# A nanobody interface on 7,8-dihydroneopterin aldolase

The surface covered by this nanobody (VHH) consists of β-strands, adjoining loops and nearby helices of 7,8-dihydroneopterin aldolase from Chitinophagaceae. All structures and binding outcomes here come from computation, not experiment.

Target sequence: MFSIELKNLRFFSAHGIYEEERVLGNLYCVNCTVAFPEPEGIIERIEDTVNYQRIFEIIRDRMNNPTPLLETVCMNIGKDIQESFPQLKSIRLSIEKEHPPVEGFEGVFCVTWNKEYQ

Starting binder sequence: QVQLQESGGGLVQAGGSLRLSCATSTHLSSLKLVAWFRQAPGKEREFVAVLDSSTGATDYANSVKNRFTISRDNAKNTVYLQMNSLKPEDTAVYYCAAARGSTAVNSAGSYDNWGQGTQVTVSS

Structure prediction before any mutation:
């Protein structure tokens, strides 16, 4: 079983339910891990593995589409990744909002989405 | 295409300060992101700082946080990197980069336009 990780992808995006979030945006940090079965031979060609550039493009496009809920963003990214790579056995995706606009909340807000496939 | 010209590099003692400038050939409002990257000999380009030209939002690499400040002067179409409390580890060629659209701000591959670089050398 191979895992491919895209770590610490940072975006200025306008996600959120509040009008101020759509205007000012926020800083987000995305981490993505995908897993796929080991092939019978040594991997020597790009088509025998999962192309991380395509995963990055999927994440970038969804992060650039302002969306009220981070859960929705995660589910859409996961759906798009699975459709592009049906051989995947699992996808783990986290999206962290670095500066949640909540009075008294000084931490970060993170949504983690995990999906396993047969 | 957009031209970027860095200046302000040089030799400085540890603990010192430098201010880098990146002059752009176009109005800053026509660019979405302007960023600084650096590259030490034998290493890959490393993210340093970024400014979103529309919102004023900024982000920094952890290694420079609280020591470096990115800023802009829209009248001069120039972005600055103020570097304080410099360390020998900050020695590198510093590159200005720009992107017209939103992308992963800390990924060098996301930027379409690059300057020629300016050398910063921090002596111990």
């Amino acid at each position: 079983m191979f895992s491919i990780e895209l770590k610490n992808l940072r975006f200025f995006s306008a996600h959120g339910i509040y009008e101020e979030e759509r205007v000012l945006g926020n800083l987000y940090c995305v981490n993505c891990t995908v897993a796929f079965p080991e092939p019978e031979g040594i991997i020597e060609r790009i088509e025998d593995t999962v192309n991380y550039q395509r995963i990055f493009e999927i994440i970038r496009d969804r992060m650039n589409n302002p969306t009220p809920l981070l859960e929705t963003v995660c589910m859409n990214i996961g759906k798009d990744i699975q459709e592009s790579f049906p051989q995947l056995k699992s996808i783990r995706l986290s999206i962290e909002k670095e500066h949640p606009p909540v009075e008294g909340f000084e931490g970060v807000f993170c949504v983690t989405w995990n999906k396993e496939y047969q | 295409q957009v031209q970027l010209q860095e200046s302000g590099g040089g030799l400085v003692q540890a603990g010192g300060s430098l201010r880098l400038s990146c002059a752009t050939s176009t109005h800053l409002s026509s660019l979405k992101l302007v960023a600084w990257f650096r590259q030490a000999p034998g290493k890959e380009r490393e993210f340093v700082a970024v400014l979103d030209s529309s919102t004023g939002a900024t982000d920094y690499a952890n290694s420079v946080k609280n020591r470096f400040t990115i800023s802009r002067d829209n009248a001069k179409n120039t972005v600055y990197l103020q570097m304080n409390s410099l360390k020998p580890e900050d020695t590198a060629v510093y590159y200005c980069a720009a992107a017209r659209g939103s992308t992963a701000v800390n990924s060098a591959g996301s930027y379409d336009n690059w300057g020629q670089g300016t050398q910063v050398t921090v002596s111990s």

Numbering is sequential along each chain, not by an antibody scheme, and edits always refer to the binder.

Initially, binder Leu33, Val50, Asp52, Ala57, Asp59 and Val105 surround target Phe12. Binder Asp59 forms a salt bridge with target Arg10, while CDR3 hydrogen-bonds to the backbone of target Asn8 and Arg10.

## The CDR2 side of the interface

Mutant 1 is p.Ser53Trp + p.Ala57Leu + p.Ser102Tyr. In CDR2, Ser53 has no stable contact and Ala57 touches target Phe12; in CDR3, the Ser102 backbone hydrogen-bonds to target Asn64. Predicted binding is improved, and this mutant becomes the current lead. Leu57 additionally reaches target Gly25 and Asn26, Trp53 finds no steady partner, and Tyr102 keeps the backbone bond. Binder Asp59 gains packing against target Arg10, and binder Val105 against target Phe11. Leucine's reach plausibly helps, but no edit is isolated.

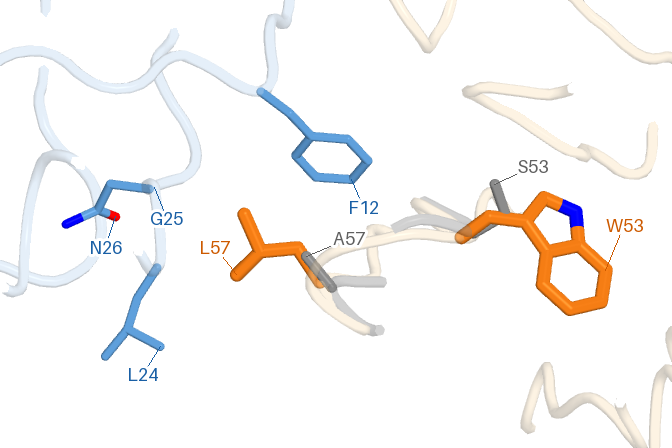
Edits p.Ala57Leu and p.Ser53Trp, with old side chains gray, new ones orange, and target Phe12, Leu24, Gly25 and Asn26 blue. In every panel, a dashed line is a polar contact in that particular model; the text follows the consensus of the predictions, so the two can differ.

Mutant 2, p.Thr55Ile, alters a CDR2 residue resting on target Leu24. Expected affinity declines from the current lead. Isoleucine touches the same leucine, so the contacts leave the decline unexplained.

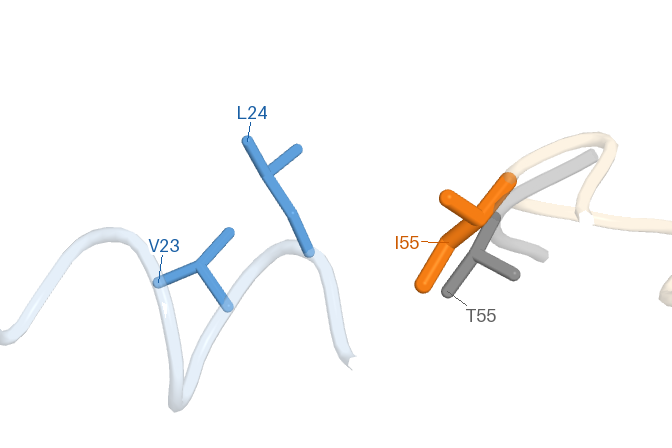
Edit p.Thr55Ile beside target Val23 and Leu24.

Mutant 3, p.Asp52Leu, replaces a CDR2 carboxylate lying against target Phe12. The modelled hold on the target is looser. Leu52 still meets the ring, but binder Val105 loses target Phe11, suggesting that the bulkier side chain shifts how the binder sits.

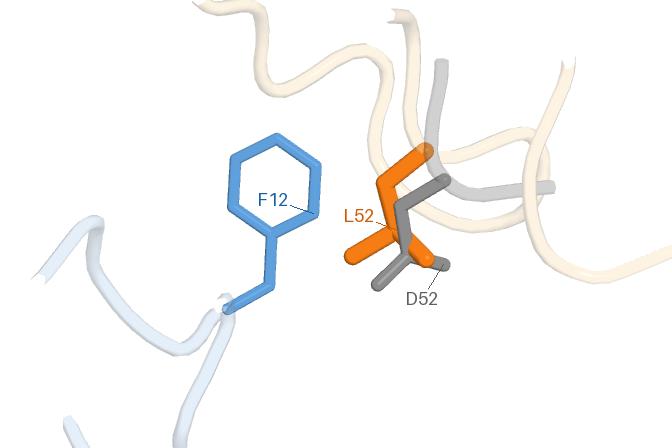
Edit p.Asp52Leu beside target Phe12.

Mutant 4, p.Leu57Val, shortens the side chain spanning target Phe12, Gly25 and Asn26. Prediction places it far below the current lead. Valine retains only Phe12, and binder Val105 loses target Phe11. Leucine's extra length probably matters for covering this patch.

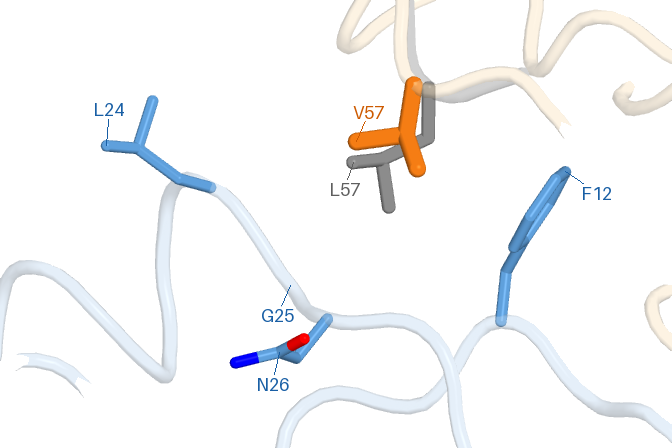
Edit p.Leu57Val with target Phe12, Leu24, Gly25 and Asn26.

Mutant 5 is p.Leu57Phe + p.Asp59His + p.Tyr102Trp. It changes that same leucine, the aspartate paired with target Arg10, and the tyrosine whose backbone bonds to target Asn64. Computed binding is severely impaired. No reliable bound arrangement emerges; crowding and loss of the salt bridge are possible causes.

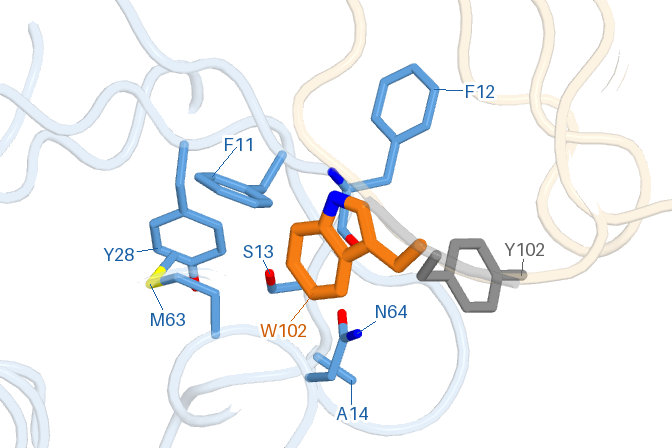
Edit p.Tyr102Trp overlaid on the earlier pose, near target Phe11, Tyr28, Met63 and Asn64.

## Around target Phe12

Mutant 6, p.Val50Ser, puts a small polar residue at a CDR2 position touching target Phe12. Predicted affinity improves over the current lead, and the edit is carried forward. Serine keeps the same contact. Its smaller size may give the ring more room, although the contacts do not establish this.

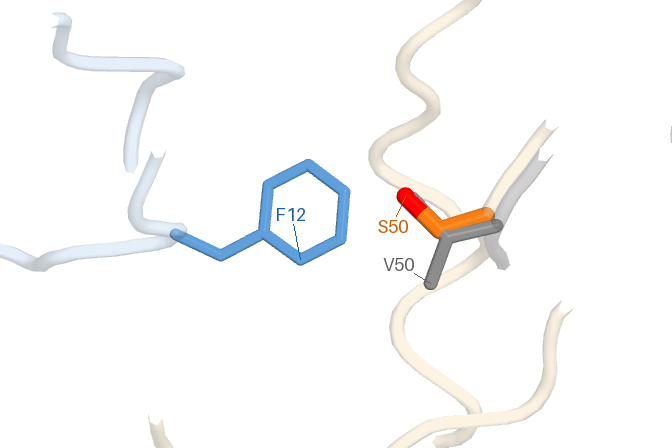
Edit p.Val50Ser beside target Phe12.

Mutant 7, p.Asp52Asn, swaps the carboxylate next to target Phe12 for an amide. It leaves the modelled hold much looser. The ring contact persists and offers no explanation. Since leucine also fares worse here, the charge may matter, perhaps by supporting the loop's shape.

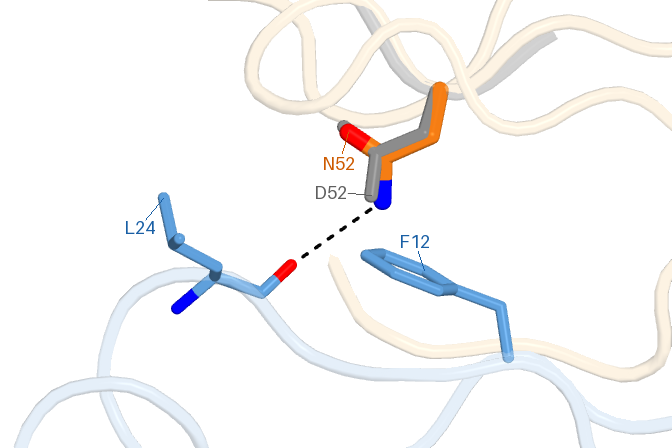
Edit p.Asp52Asn with target Phe12 and Leu24, the old binder overlaid on the new pose.

Mutant 8 is p.Ser50Val + p.Thr55Ile + p.Thr58Met, all in CDR2. Ser50 touches target Phe12, Thr55 rests on target Leu24, and Thr58 grazes target Phe12 and Leu27. The calculation puts it far below the current lead. Val50 and Met58 keep their predecessors' contacts, Ile55 only brushes target Val23, Leu24 and Gly25, and binder Val105 loses target Phe11. Earlier single edits suggest that both Val50 and Ile55 contribute.

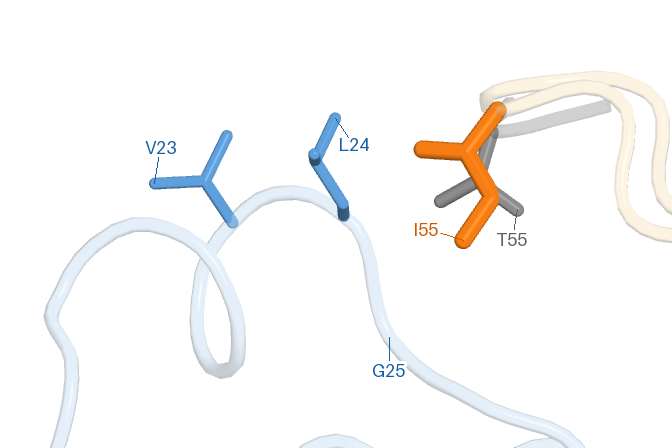
Edit p.Thr55Ile with target Val23, Leu24 and Gly25.

Mutant 9, p.Leu57Tyr, introduces a phenol ring where leucine meets target Phe12, Gly25 and Asn26. Predicted binding is greatly impaired. The binder cannot be placed with confidence, possibly because the ring is too large for this site.

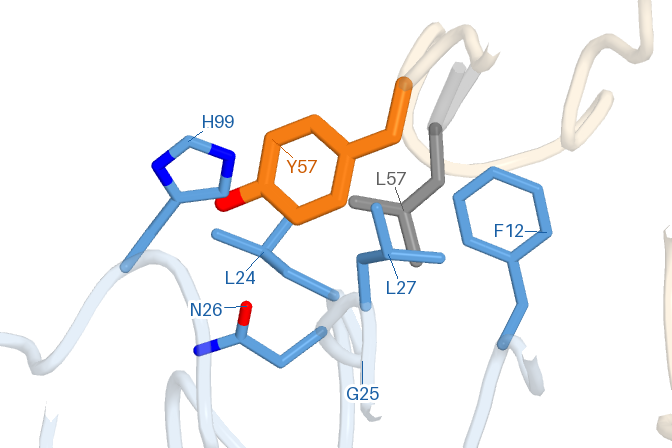
Edit p.Leu57Tyr near target Phe12, Gly25, Asn26 and His99.

## CDR3 and CDR2 along the target strands

Mutant 10, p.Asn106Tyr, changes a CDR3 residue that lies against target Arg10 and hydrogen-bonds to the backbone of target Asn8 and Arg10. Expected affinity falls sharply from the current lead. The binding geometry becomes uncertain; tyrosine probably cannot reproduce the compact amide's bonds.

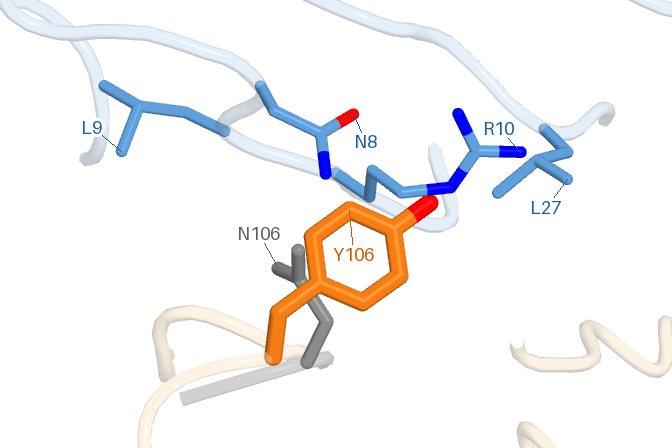
Edit p.Asn106Tyr overlaid on the earlier pose, with target Asn8, Leu9, Arg10 and Leu27.

Mutant 11, p.Ser50Tyr, enlarges the serine touching target Phe12. The computed hold is far looser, with no dependable pose. Together with serine's advantage over valine, this suggests that space here is limited.

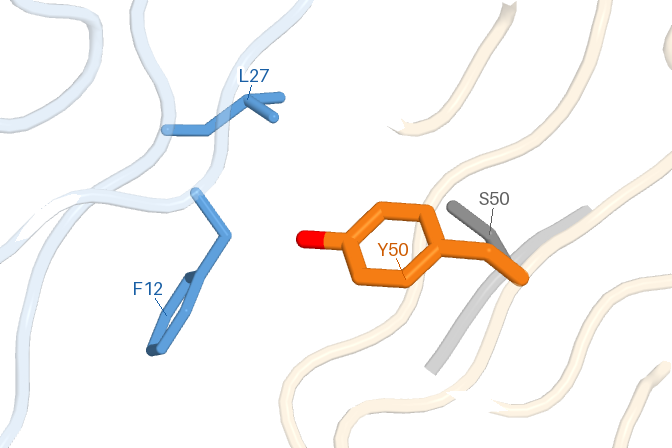
Edit p.Ser50Tyr with target Phe12 and Leu27.

Mutant 12 is p.Leu57Ile + p.Thr103Arg + p.Ala104Val. Besides the leucine on target Phe12, it alters CDR3 Thr103, against target Arg60, and Ala104, against target Phe11 and Phe56. Modelling ranks it far below the current lead and yields no trustworthy complex. Repulsion between arginines or poorly fitting β-branched side chains could be responsible.

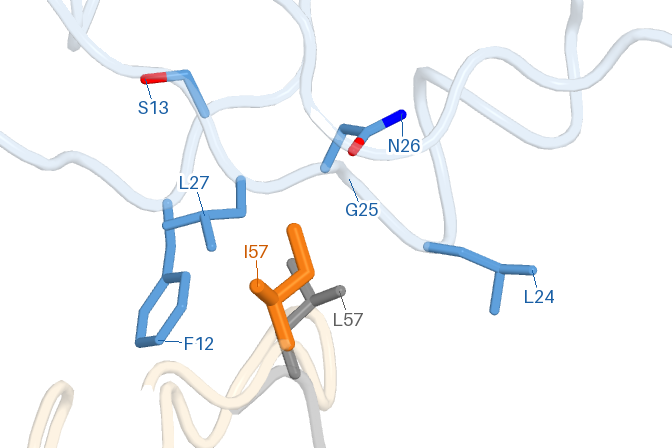
Edit p.Leu57Ile overlaid on the earlier pose, near target Phe12, Gly25 and Asn26.

Mutant 13, p.Val105Ile, extends a CDR3 residue that touches target Arg10, Phe11 and Phe12 and pairs backbone to backbone with that arginine. Predicted binding is impaired. The hydrogen bond survives, but the Phe11 contact disappears, as does the packing of binder Asp59 against target Arg10. The extra carbon seems to disturb a close fit.

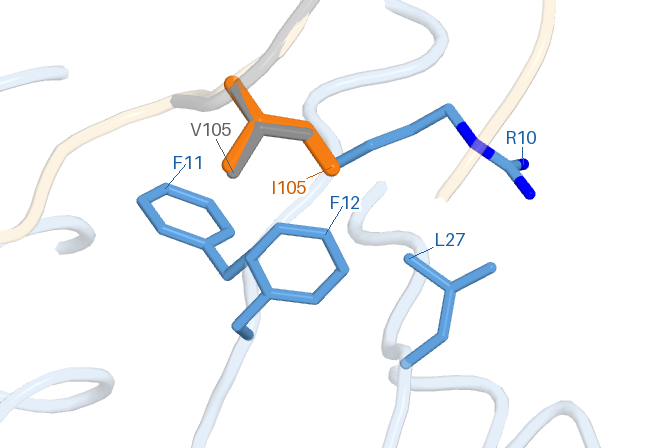
Edit p.Val105Ile with target Arg10, Phe11, Phe12 and Leu27.

Mutant 14 is p.Leu51Val + p.Asp59Trp + p.Asn106Glu. In the binder, CDR2 Leu51 skims target Phe12, Asp59 pairs with target Arg10, and Asn106 bonds to the target backbone. Computed affinity drops steeply from the current lead. No clear pose remains, plausibly because both polar attachments to target Arg10 change at once.

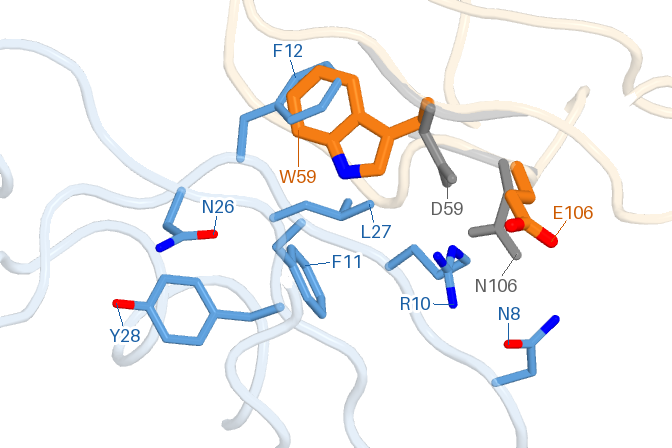
Edits p.Asp59Trp and p.Asn106Glu overlaid on the earlier pose, near target Asn8, Arg10, Phe12 and Leu27.

## The target helices and neighbouring surface

Mutant 15, p.Thr103Ile, replaces the threonine against target helix residue Arg60. The expected hold is much looser. Ile103 leaves that arginine and only grazes target Arg10 and Phe11, while binder Val105 loses target Phe11. A small polar side chain may suit this charged neighbourhood better.

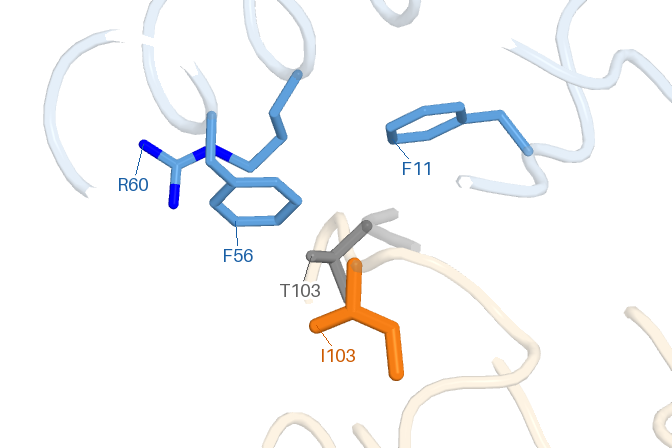
Edit p.Thr103Ile with target Phe11, Phe56 and Arg60.

Mutant 16, p.Asp59Asn + p.Tyr102Thr + p.Thr103Ser, changes the partners of target Arg10, Asn64 and Arg60, respectively. Prediction puts it far below the current lead, without a well-defined complex. Losing the salt bridge is a plausible cause, but its effect cannot be separated from those of the CDR3 edits.

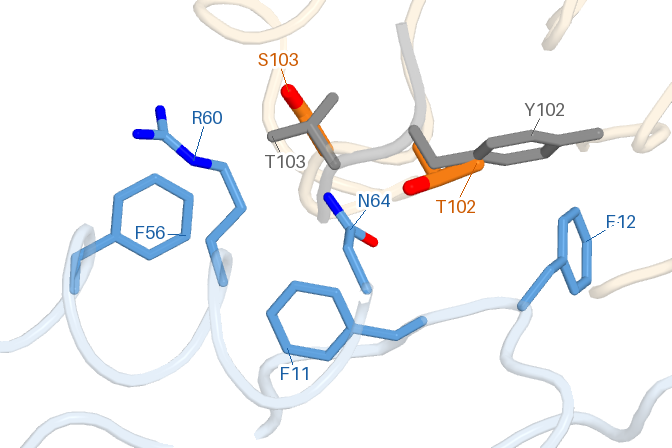
Edits p.Tyr102Thr and p.Thr103Ser overlaid on the earlier pose, near target Phe11, Phe56, Arg60 and Asn64.

Mutant 17 is p.Thr55Met + p.Leu57Val + p.Asn106Tyr, affecting contacts with target Leu24, the patch around target Phe12, and the target backbone at Asn8 and Arg10. Modelled binding is heavily impaired, and the binder's placement is unresolved. Val57 and Tyr106 are each costly alone, so both probably contribute.

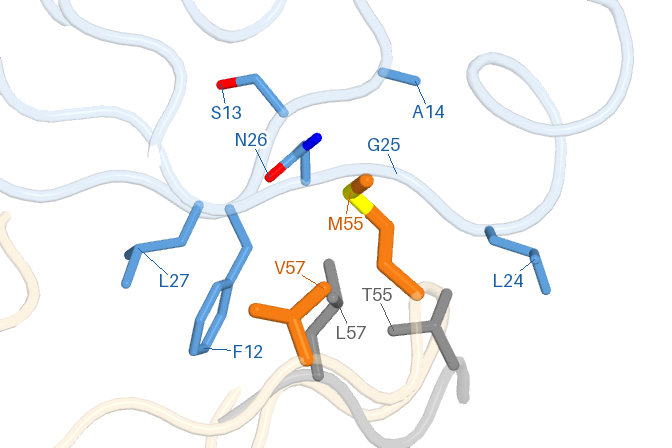
Edits p.Leu57Val and p.Thr55Met overlaid on the earlier pose, near target Phe12, Leu24, Gly25 and Asn26.

Mutant 18, p.Ser107Leu, changes a CDR3 residue with no persistent target contact. Predicted affinity improves over the current lead, and the edit is kept. Leu107 settles against target Phe56, probably extending the hydrophobic contact that binder Ala104 makes with this helix.

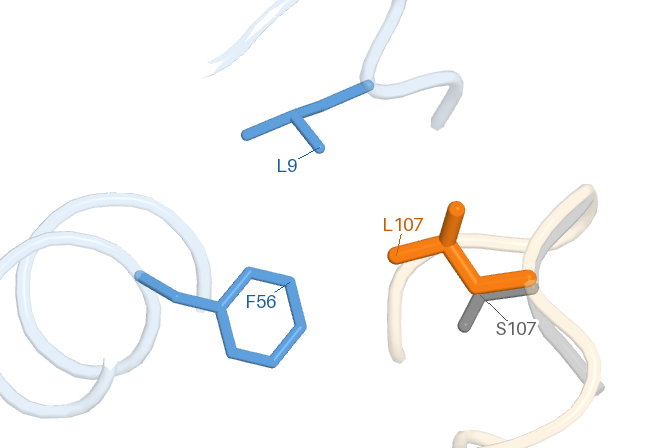
Edit p.Ser107Leu with target Leu9 and Phe56.

## The whole interface

The best design is mutant 18, which carries p.Val50Ser + p.Ser53Trp + p.Ala57Leu + p.Ser102Tyr + p.Ser107Leu. Its predicted binding is far better than that of the starting design, and its interface is modelled with confidence.

Final binder sequence: QVQLQESGGGLVQAGGSLRLSCATSTHLSSLKLVAWFRQAPGKEREFVASLDWSTGLTDYANSVKNRFTISRDNAKNTVYLQMNSLKPEDTAVYYCAAARGYTAVNLAGSYDNWGQGTQVTVSS

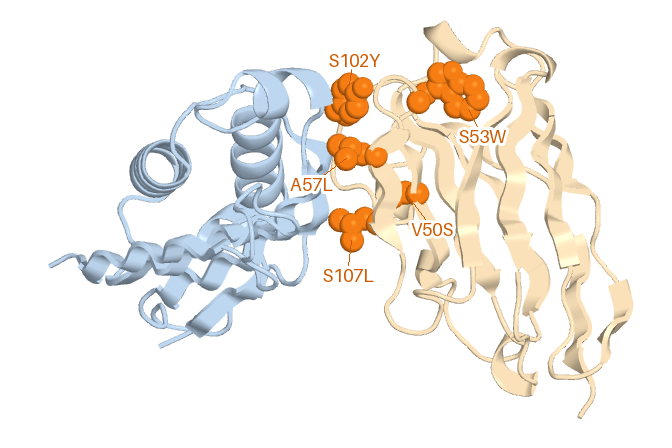
The final complex, with the target pale blue, the binder pale orange, and side chains that differ from the start as orange spheres.

The predictions favor a binder that fits closely around target Phe12, with small Ser50, charged Asp52, and Leu57 reaching on to target Gly25 and Asn26. Along the strand, they favor compact Val105 and the Asn106 amide, both bonded to the target backbone. Acidic Asp59 opposite target Arg10 also appears useful, although it is edited only in combinations. Against the helices, they favor binder Thr55 and Thr103, plus hydrophobic Leu107 on target Phe56. The separate value of binder Trp53 and Tyr102 is unknown.

The predictions argue against tyrosine at binder positions 50, 57 or 106, shortening Leu57, neutralizing Asp52, and isoleucine at 55, 103 or 105. Added hydrophobic bulk appears to help where it reaches more target surface, and tends to hurt where it replaces a residue that already fits.